Side-chain substitutions in a nanobody designed against ribosomal protein bS6

The target was bS6 from Sulfurovum, a protein of the small ribosomal subunit. Its site combined strand residues with two flanking helices. All structures and binding effects described here were model predictions, and experiments might show otherwise.

Target sequence: MNCYETLFVTQPTLTPEETKAQIQKILDVIVAQNGEILVVDDMGTRKLAYEVRKHKRGYYTVVYYKAQGGVIAEIERNLRINENIIKFLSVKYTNQKEVAHFNNLVASVGKKRETPKETPVAQEESPAETTVNVEDTSTPEEQA

Starting nanobody sequence: EVQLVESGGGLVQAGGSLRLSCVASGIIDSGDLHAWYRQPPGNERDWVATIYSKNSGYADSVKGRFTVSRDNAKNTLYLQMNSLEPEDTATYYCWDNDNNIWGQGTLVTVSS

Predicted structure:
């Protein structure tokens, strides 16, 4: 089985209940294909780097899972035909360094703080990493 | 305001078994995603197991030894841990993925 990360963006006009139903729909596809769900990173409503289908915001969800290689095509087919999904992107993690990074991402989901404190003792330098956004500059893999 | 409370941790000899419980203060839906994480002393928290609907997934280090389950009638998530090894020593946390809510943890110590 391979390690996968799939980001999908749901239109922001859905209710929280409708949004959860969309997320569950994708999780159920993974389960139906004998995938193993690890965690979901529910990132919430965020600004898009550019307008997509007249939306300037979207509800971002990342699913971390393991699956056989052919499963990703079925998952993406379900995302593509779903009118409530305005964008998606999948990443496959294959070599040992990539899998280690994947495992770290899975371990980090849901942490309120991943370090004891971000401020070092004595505060020599301010932590200035305030703008980490997923930037989706084009159709993921659709092309053309 | 949902709260999660883990219990069932303790001291056990290598090769032994423990069952951890995680009781939710609210109703658990079968469509909810819950996970167990663990944090060994002096190390970062790591993923152990996930349950979603009837599907479960496990970290390679625990697969075959640990089983996650859920009793929706009791609003309780379980982690059955068999064939425990000293490397399994950690504080175990229950996580409600949907609401991003963590329990306070329960300590498991496996003596050699």
């Amino acid at each position: 089985m391979n390690c996968y990360e799939t980001l999908f963006v749901t239109q922001p006009t859905l209710t929280p209940e409708e949004t959860k139903a969309q997320i569950q729909k994708i999780l159920d596809v993974i389960v139906a294909q004998n995938g193993e769900i690890l965690v979901v990173d529910d990132m919430g409503t965020r600004k898009l780097a550019y307008e997509v289908r007249k939306h300037k915001r979207g509800y971002y969800t990342v699913v971390y899972y393991k699956a056989q290689g052919g499963v990703i095509a079925e998952i993406e087919r379900n995302l593509r035909i779903n009118e409530n999904i305005i964008k998606f992107l999948s990443v496959k993690y294959t070599n040992q360094k990539e899998v280690a990074h994947f495992n770290n991402l899975v371990a980090s989901v849901g942490k309120k703080r991943e370090t004891p404190k971000e401020t070092p003792v004595a505060q020599e330098e301010s932590p200035a990493e305030t703008t980490v956004n997923v930037e989706d500059t084009s159709t993921p893999e659709e092309q053309a | 305001e949902v709260q999660l409370v883990e219990s069932g941790g303790g001291l056990v000899q290598a090769g032994g078994s423990l069952r951890l419980s995680c009781v939710a203060s609210g109703i658990i839906d079968s469509g909810d995603l819950h996970a167990w994480y663990r944090q060994p002393p002096g190390n970062e928290r790591d993923w152990v197991a996930t349950i979603y609907s009837k599907n479960s997934g496990y970290a390679d280090s625990v697969k075959g030894r640990f089983t996650v389950s859920r009793d929706n009638a009791k609003n309780t998530l379980y982690l059955q841990m068999n064939s425990l090894e000293p490397e399994d020593t950690a504080t175990y946390y229950c996580w409600d993925n949907d609401n991003n809510i963590w329990g306070q943890g329960t300590l498991v110590t496996v003596s050699s």

Residues were numbered sequentially along each chain, without an antibody numbering scheme. The target offered a strand running from Glu36 to Val40, with Lys66 nearby, one helix bearing Lys20, Gln24, Leu27, Asp28 and Val31, and another bearing Val106 to Gly110. The nanobody met the first helix mainly through CDR1 and CDR2, the second through framework and CDR3 residues, and the strand through CDR2, CDR3 and framework. Each variant was made from, and compared with, the best design so far, termed the template.

The variant combining Leu33 to Ile in CDR1 with Ser56 to Arg in CDR2 was predicted to be about as strong a binder as the template. Leu33 had only grazed a hydrophobic patch on the target, whereas Ile packed against its Leu27 and Val40. Arg56, like the serine, made only marginal contact with target Glu36. The closer packing brought no evident net benefit, and neither substitution was retained.

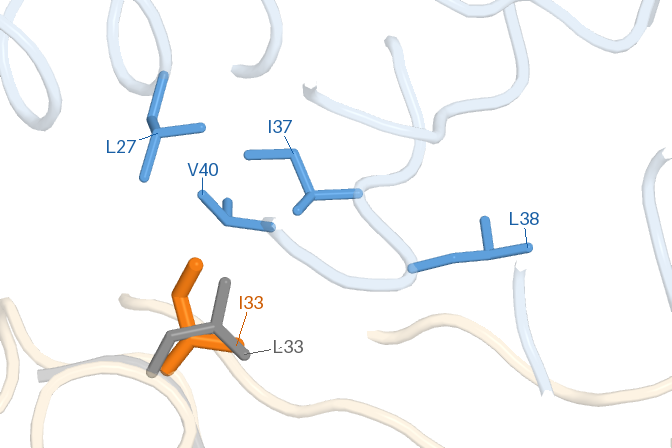
Leu33 to Ile beside target Leu27, Ile37, Leu38 and Val40, with the old side chain gray, the new one orange and target residues blue. Here and below, any dashes link polar atoms that lie close in one sampled model; a bond that most other predictions lack is treated as absent in the text.

The Asn55 to Ile mutant, altered in CDR2, was expected to bind far less avidly than the template. Asn55 had rested against target Val31 and hydrogen-bonded to the backbone of Gly35. Isoleucine has no polar side-chain group to make such a bond, but the variant could not be placed reliably on the target, so the cause remained uncertain. It was discarded.

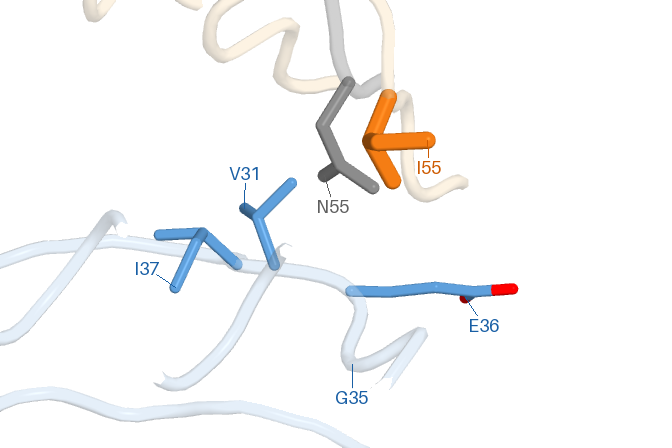
Asn55 to Ile, with target Val31, Gly35, Glu36 and Ile37.

With Asn100 to Ile in CDR3, the complex was modelled as about as tight as the template's. Asn100 had lain against target Gly110, while Ile found no lasting partner. The nanobody shifted, and its Tyr37 exchanged contacts with target Val39, Val106 and Ala107 for a hydrogen bond to Arg113, while its Glu44 and Trp47 gained packing. These changes may have offset one another, and the template was kept.

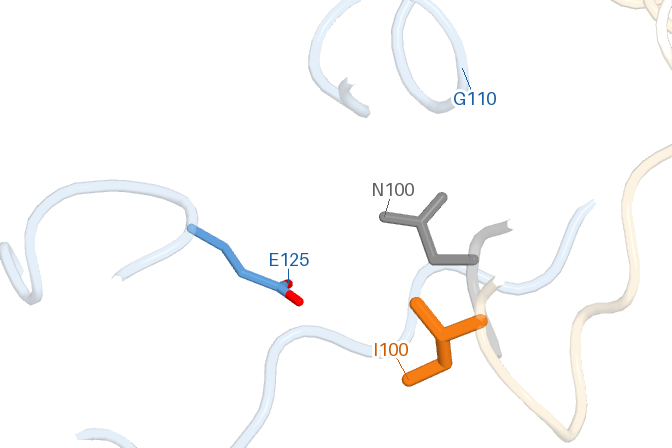
Asn100 to Ile, with target Gly110 and Glu125.

Ser53 to Arg in CDR2 rendered the nanobody stickier toward the target in the model. The serine had made no persistent contact, whereas the long, positively charged arginine formed a salt bridge with target Asp28. This pairing probably outweighed the accompanying loss of a hydrogen bond from nanobody Tyr52 to the backbone of target Gln24. The variant became the template.

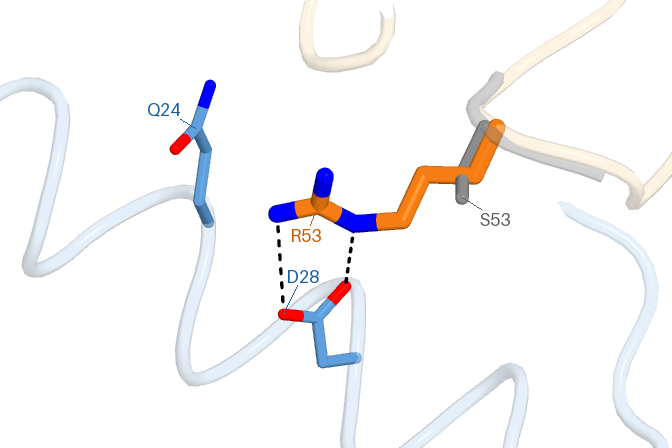
Ser53 to Arg, with target Gln24 and Asp28.

Thr50 to Arg, also in CDR2, seemed to diminish predicted affinity greatly. Thr50 had packed against target Leu38 and hydrogen-bonded to its backbone. Arginine bonded to the backbone of Ile37 instead and packed against both residues, while nanobody Trp95 lost contact with target Gly110. A large, charged side chain was presumably a poor substitute for a small hydroxyl-bearing one against this hydrophobic strand. Thr50 was retained.

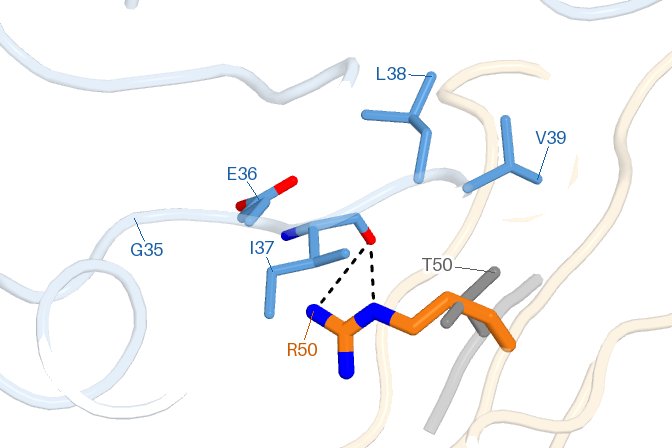
Thr50 to Arg, with the target segment from Gly35 to Val39.

The variant pairing Tyr52 to Asp in CDR2 with Asp98 to Ile in CDR3 was computed to be a much weaker binder than the template. Tyr52 had covered target Leu27, Asp28, Val31 and Ile37 and hydrogen-bonded to Asp28. Asp98, salt-bridged to target Lys20 at the start, only brushed it in this template. No dependable binding arrangement emerged for the variant, which was rejected. Replacing the ring with a negative charge near Asp28 was a plausible cause, although the two effects could not be separated.

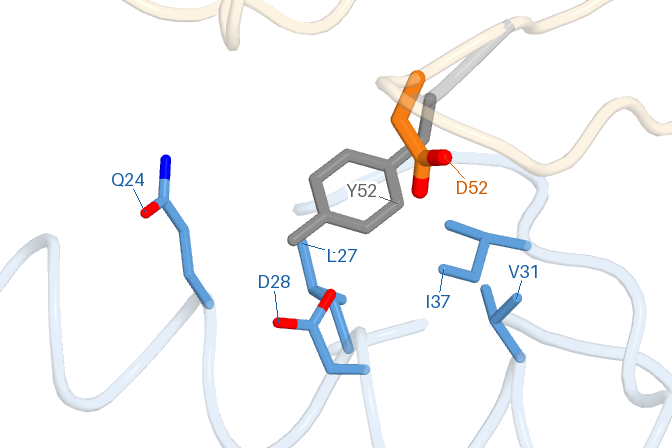
Tyr52 to Asp, with the variant laid onto the earlier design's pose beside target Gln24, Leu27, Asp28, Val31 and Ile37.

The mutant carrying Ser56 to Asn and Asp98 to Tyr was expected to bind much as the template did. Asn56 stayed at the fringe of target Glu36. Tyr98 packed against target Lys20, whose long aliphatic stem can accommodate a ring, and nanobody Tyr52 recovered its bond to the backbone of target Gln24. The added contacts gave no clear advantage, and neither substitution was carried forward.

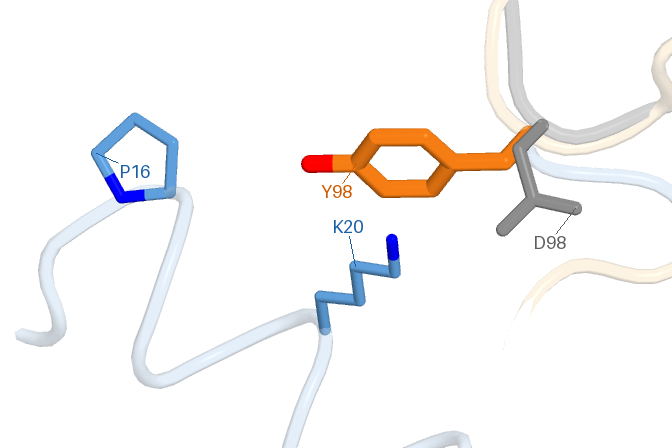
Asp98 to Tyr, with target Pro16 and Lys20.

The complex formed after Asp32 to Glu in CDR1 was predicted to hold about as tightly as before. Asp32 had formed a salt bridge with target Lys20, but the longer glutamate lost it and only skimmed Gln24. The bridge therefore appeared to contribute little, as is common for charge pairs exposed to water. The template was unchanged.

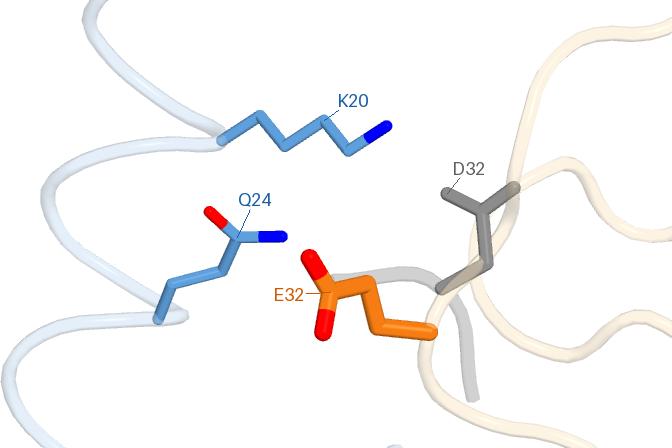
Asp32 to Glu, with target Lys20 and Gln24.

In the model, Asn55 to Leu made the nanobody less sticky toward the target. Leucine preserved the packing against target Val31 but lost the hydrogen bond to the backbone of Gly35. The penalty was smaller than with isoleucine, yet together the two suggested that a purely hydrocarbon side chain was unsuited to this spot. Asn55 was kept.

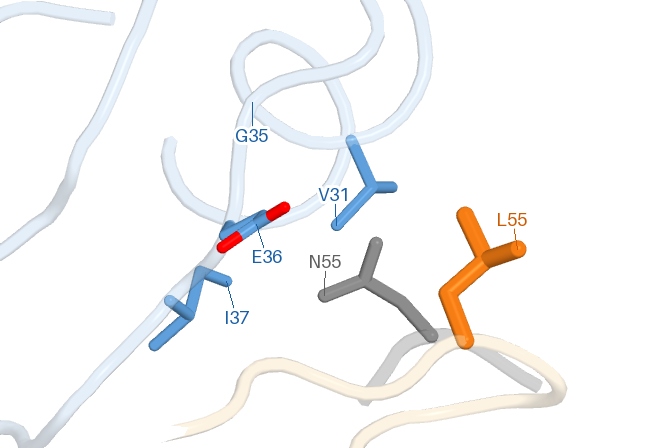
Asn55 to Leu, with target Val31, Gly35, Glu36 and Ile37.

Tyr58 to Val in CDR2 appeared to leave computed affinity intact. The tyrosine had made only glancing contact with target Glu36 and Lys66, and valine made none consistently. Nanobody Trp47 gained a hydrogen bond to the backbone of target Leu38. The ring at position 58 seemed dispensable, but its removal offered no gain and was not adopted.

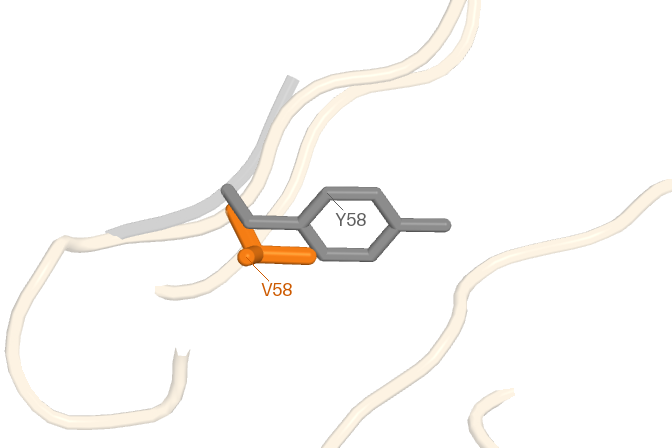
Tyr58 to Val, with no target residue close enough to be drawn.

Set against the template, the Thr50 to Ile variant was a far weaker binder in the prediction. Isoleucine still packed against target Leu38 but lacked the hydroxyl that had bonded to its backbone. Nanobody Tyr37 also lost its contacts with target Val39, Val106 and Ala107, although that loss had been tolerated in the Asn100 variant. Both replacements of Thr50 enlarged the side chain and removed its bond to Leu38, suggesting that small size, the hydroxyl or both mattered. The variant was set aside.

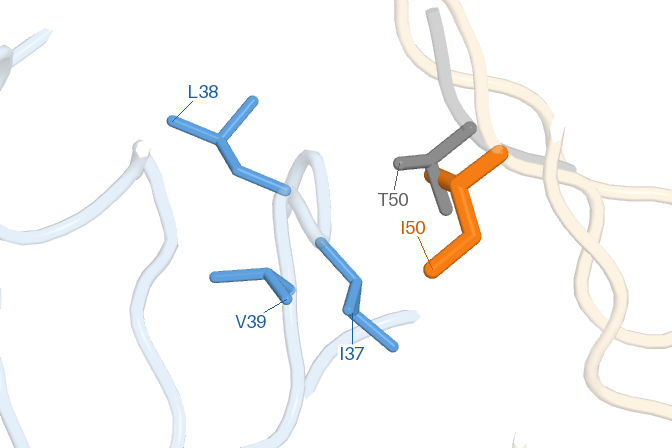
Thr50 to Ile, with target Ile37, Leu38 and Val39.

The Tyr52 to Phe mutant was expected to bind with roughly the template's avidity. Phenylalanine gave up the hydrogen bond to target Asp28 and the contact with Ile37, but still lay across Leu27, Asp28 and Val31. The ring thus seemed to matter more than its hydroxyl on this partly hydrophobic helix face. Tyr52 remained in the template.

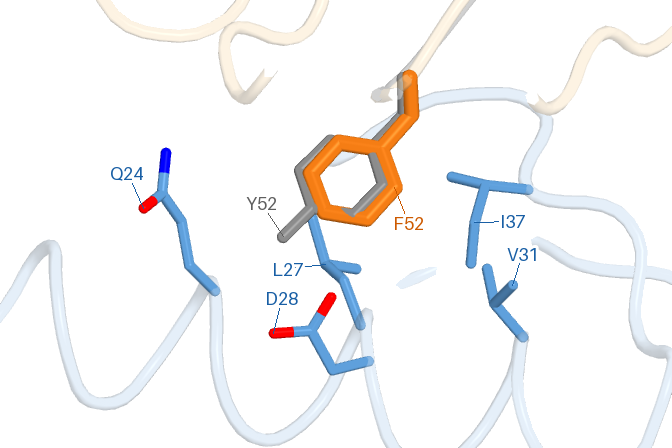
Tyr52 to Phe, with target Gln24, Leu27, Asp28, Val31 and Ile37.

With Asn55 to Val and, in CDR3, Trp95 to Gln, the modelled complex bound far less tightly than the template's. Val55 touched target Val31 without bonding to Gly35. Trp95 had spread over target Val39, Val109 and Gly110, whereas the smaller, polar glutamine made no stable contact. The nanobody shifted, and its Tyr37 lost its hold on the target's strand and second helix. Either substitution could have been responsible, and both were dropped.

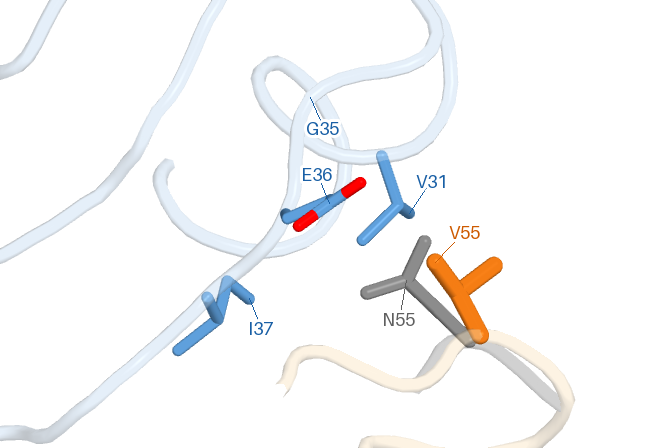
Asn55 to Val, with target Val31, Gly35, Glu36 and Ile37.

Arg53 to Tyr together with Ser56 to Lys left the nanobody less sticky toward the target, according to the model. Tyr53 scarcely reached target Asp28, so the salt bridge was lost, while Lys56 was as peripheral to target Glu36 as the serine had been. New contacts by nanobody Asn55, Trp95 and Trp102 did not compensate. Given the earlier benefit of Arg53, the missing bridge was the likelier cause. The template was retained.

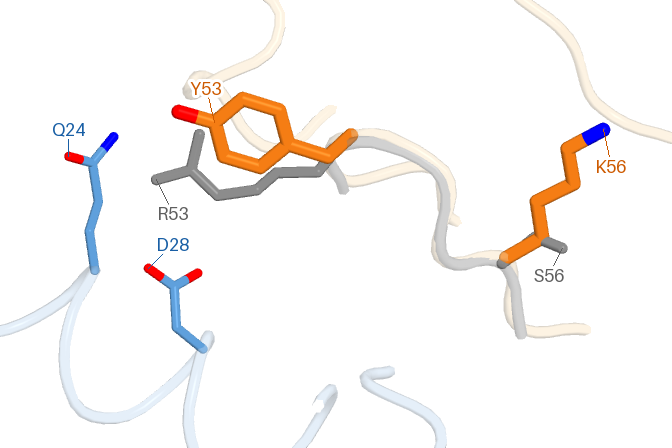
Arg53 to Tyr and Ser56 to Lys, with target Gln24 and Asp28.

Gly57 to Ala in CDR2, combined with Asp98 to Thr, seemed to enhance predicted affinity. The added methyl group turned a marginal contact with target Glu36 into packing, and Thr98 settled against target Lys20, which the aspartate had only brushed. Nanobody Leu33 also gained contact with target Ile37. Small, uncharged side chains may have fitted these edges more closely, but neither substitution was tested alone. Both entered the template.

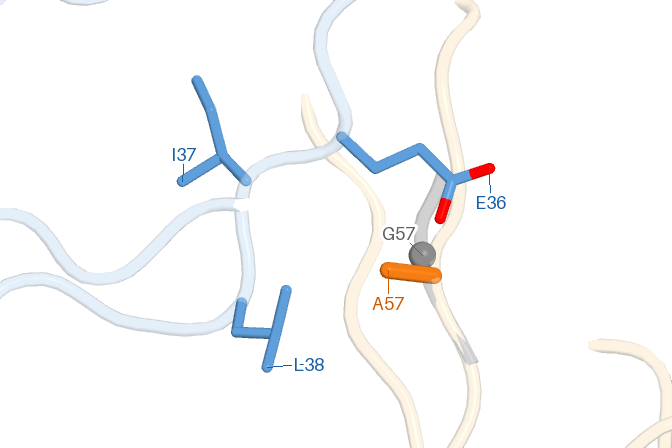
Gly57 to Ala, with target Glu36, Ile37 and Leu38.

The variant joining Asp32 to Gln with Tyr52 to Phe was computed to be a roughly equivalent binder to this new template. Gln32 lost the salt bridge to target Lys20 and only grazed Gln24. Phe52 lost the hydrogen bond to target Asp28 but packed against Gln24, Leu27, Asp28, Val31 and Ile37. As in the single variants, neither polar interaction appeared essential. The pair was not adopted.

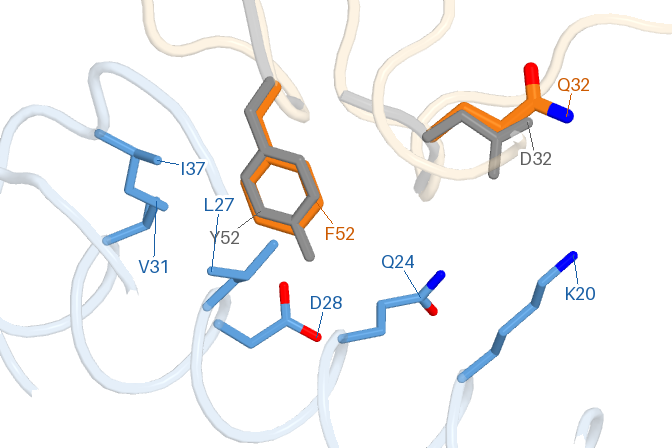
Tyr52 to Phe and Asp32 to Gln, with target Lys20, Gln24, Leu27, Asp28, Val31 and Ile37.

The Asn55 to Arg mutant was expected to bind about as avidly as the template. In this template Asn55 packed against target Val31 but no longer bonded to Gly35. Arginine kept that packing and extended to target Asn34. Its tolerance suggested that polar character mattered more here than one particular hydrogen bond, although the hydrophobic replacements had been tested on earlier templates. Asn55 was retained.

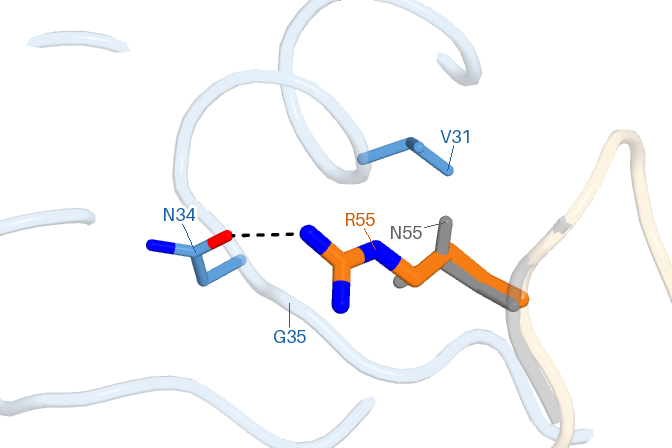
Asn55 to Arg, with target Val31, Asn34 and Gly35.

The best design overall therefore carried Ser53 to Arg, Gly57 to Ala and Asp98 to Thr. It was predicted to bind far better than the starting nanobody, and its interface was modelled with confidence.

Final nanobody sequence: EVQLVESGGGLVQAGGSLRLSCVASGIIDSGDLHAWYRQPPGNERDWVATIYRKNSAYADSVKGRFTVSRDNAKNTLYLQMNSLEPEDTATYYCWDNTNNIWGQGTLVTVSS

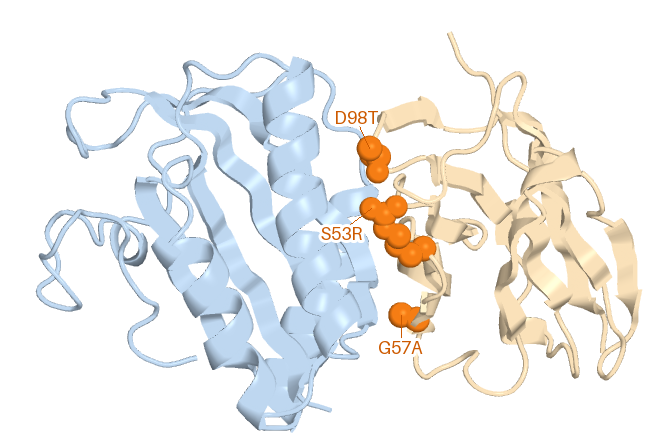
The whole final complex, with the target pale blue, the nanobody pale orange and the side chains that differ from the start as orange spheres.

Taken together, the predictions favored a binder anchored through CDR2. They called for a small hydroxyl-bearing residue, threonine, at position 50 against the backbone of target Leu38, an aromatic ring at 52 over target Leu27 and Val31, arginine at 53 opposite target Asp28, and a polar residue at 55. Alanine at 57 and threonine at 98, against target Glu36 and Lys20, were favored as a pair. Nanobody Tyr37, Trp47, Trp95 and Trp102 covered the target's second helix, though their individual contributions were not isolated. Nanobody positions 32, 33, 56, 58 and 100 tolerated the changes tried in at least one variant each. The predictions argued against bulkier residues at 50 and aliphatic ones at 55 and, less directly, against an acid at 52, loss of the charge at 53 or loss of the ring at 95.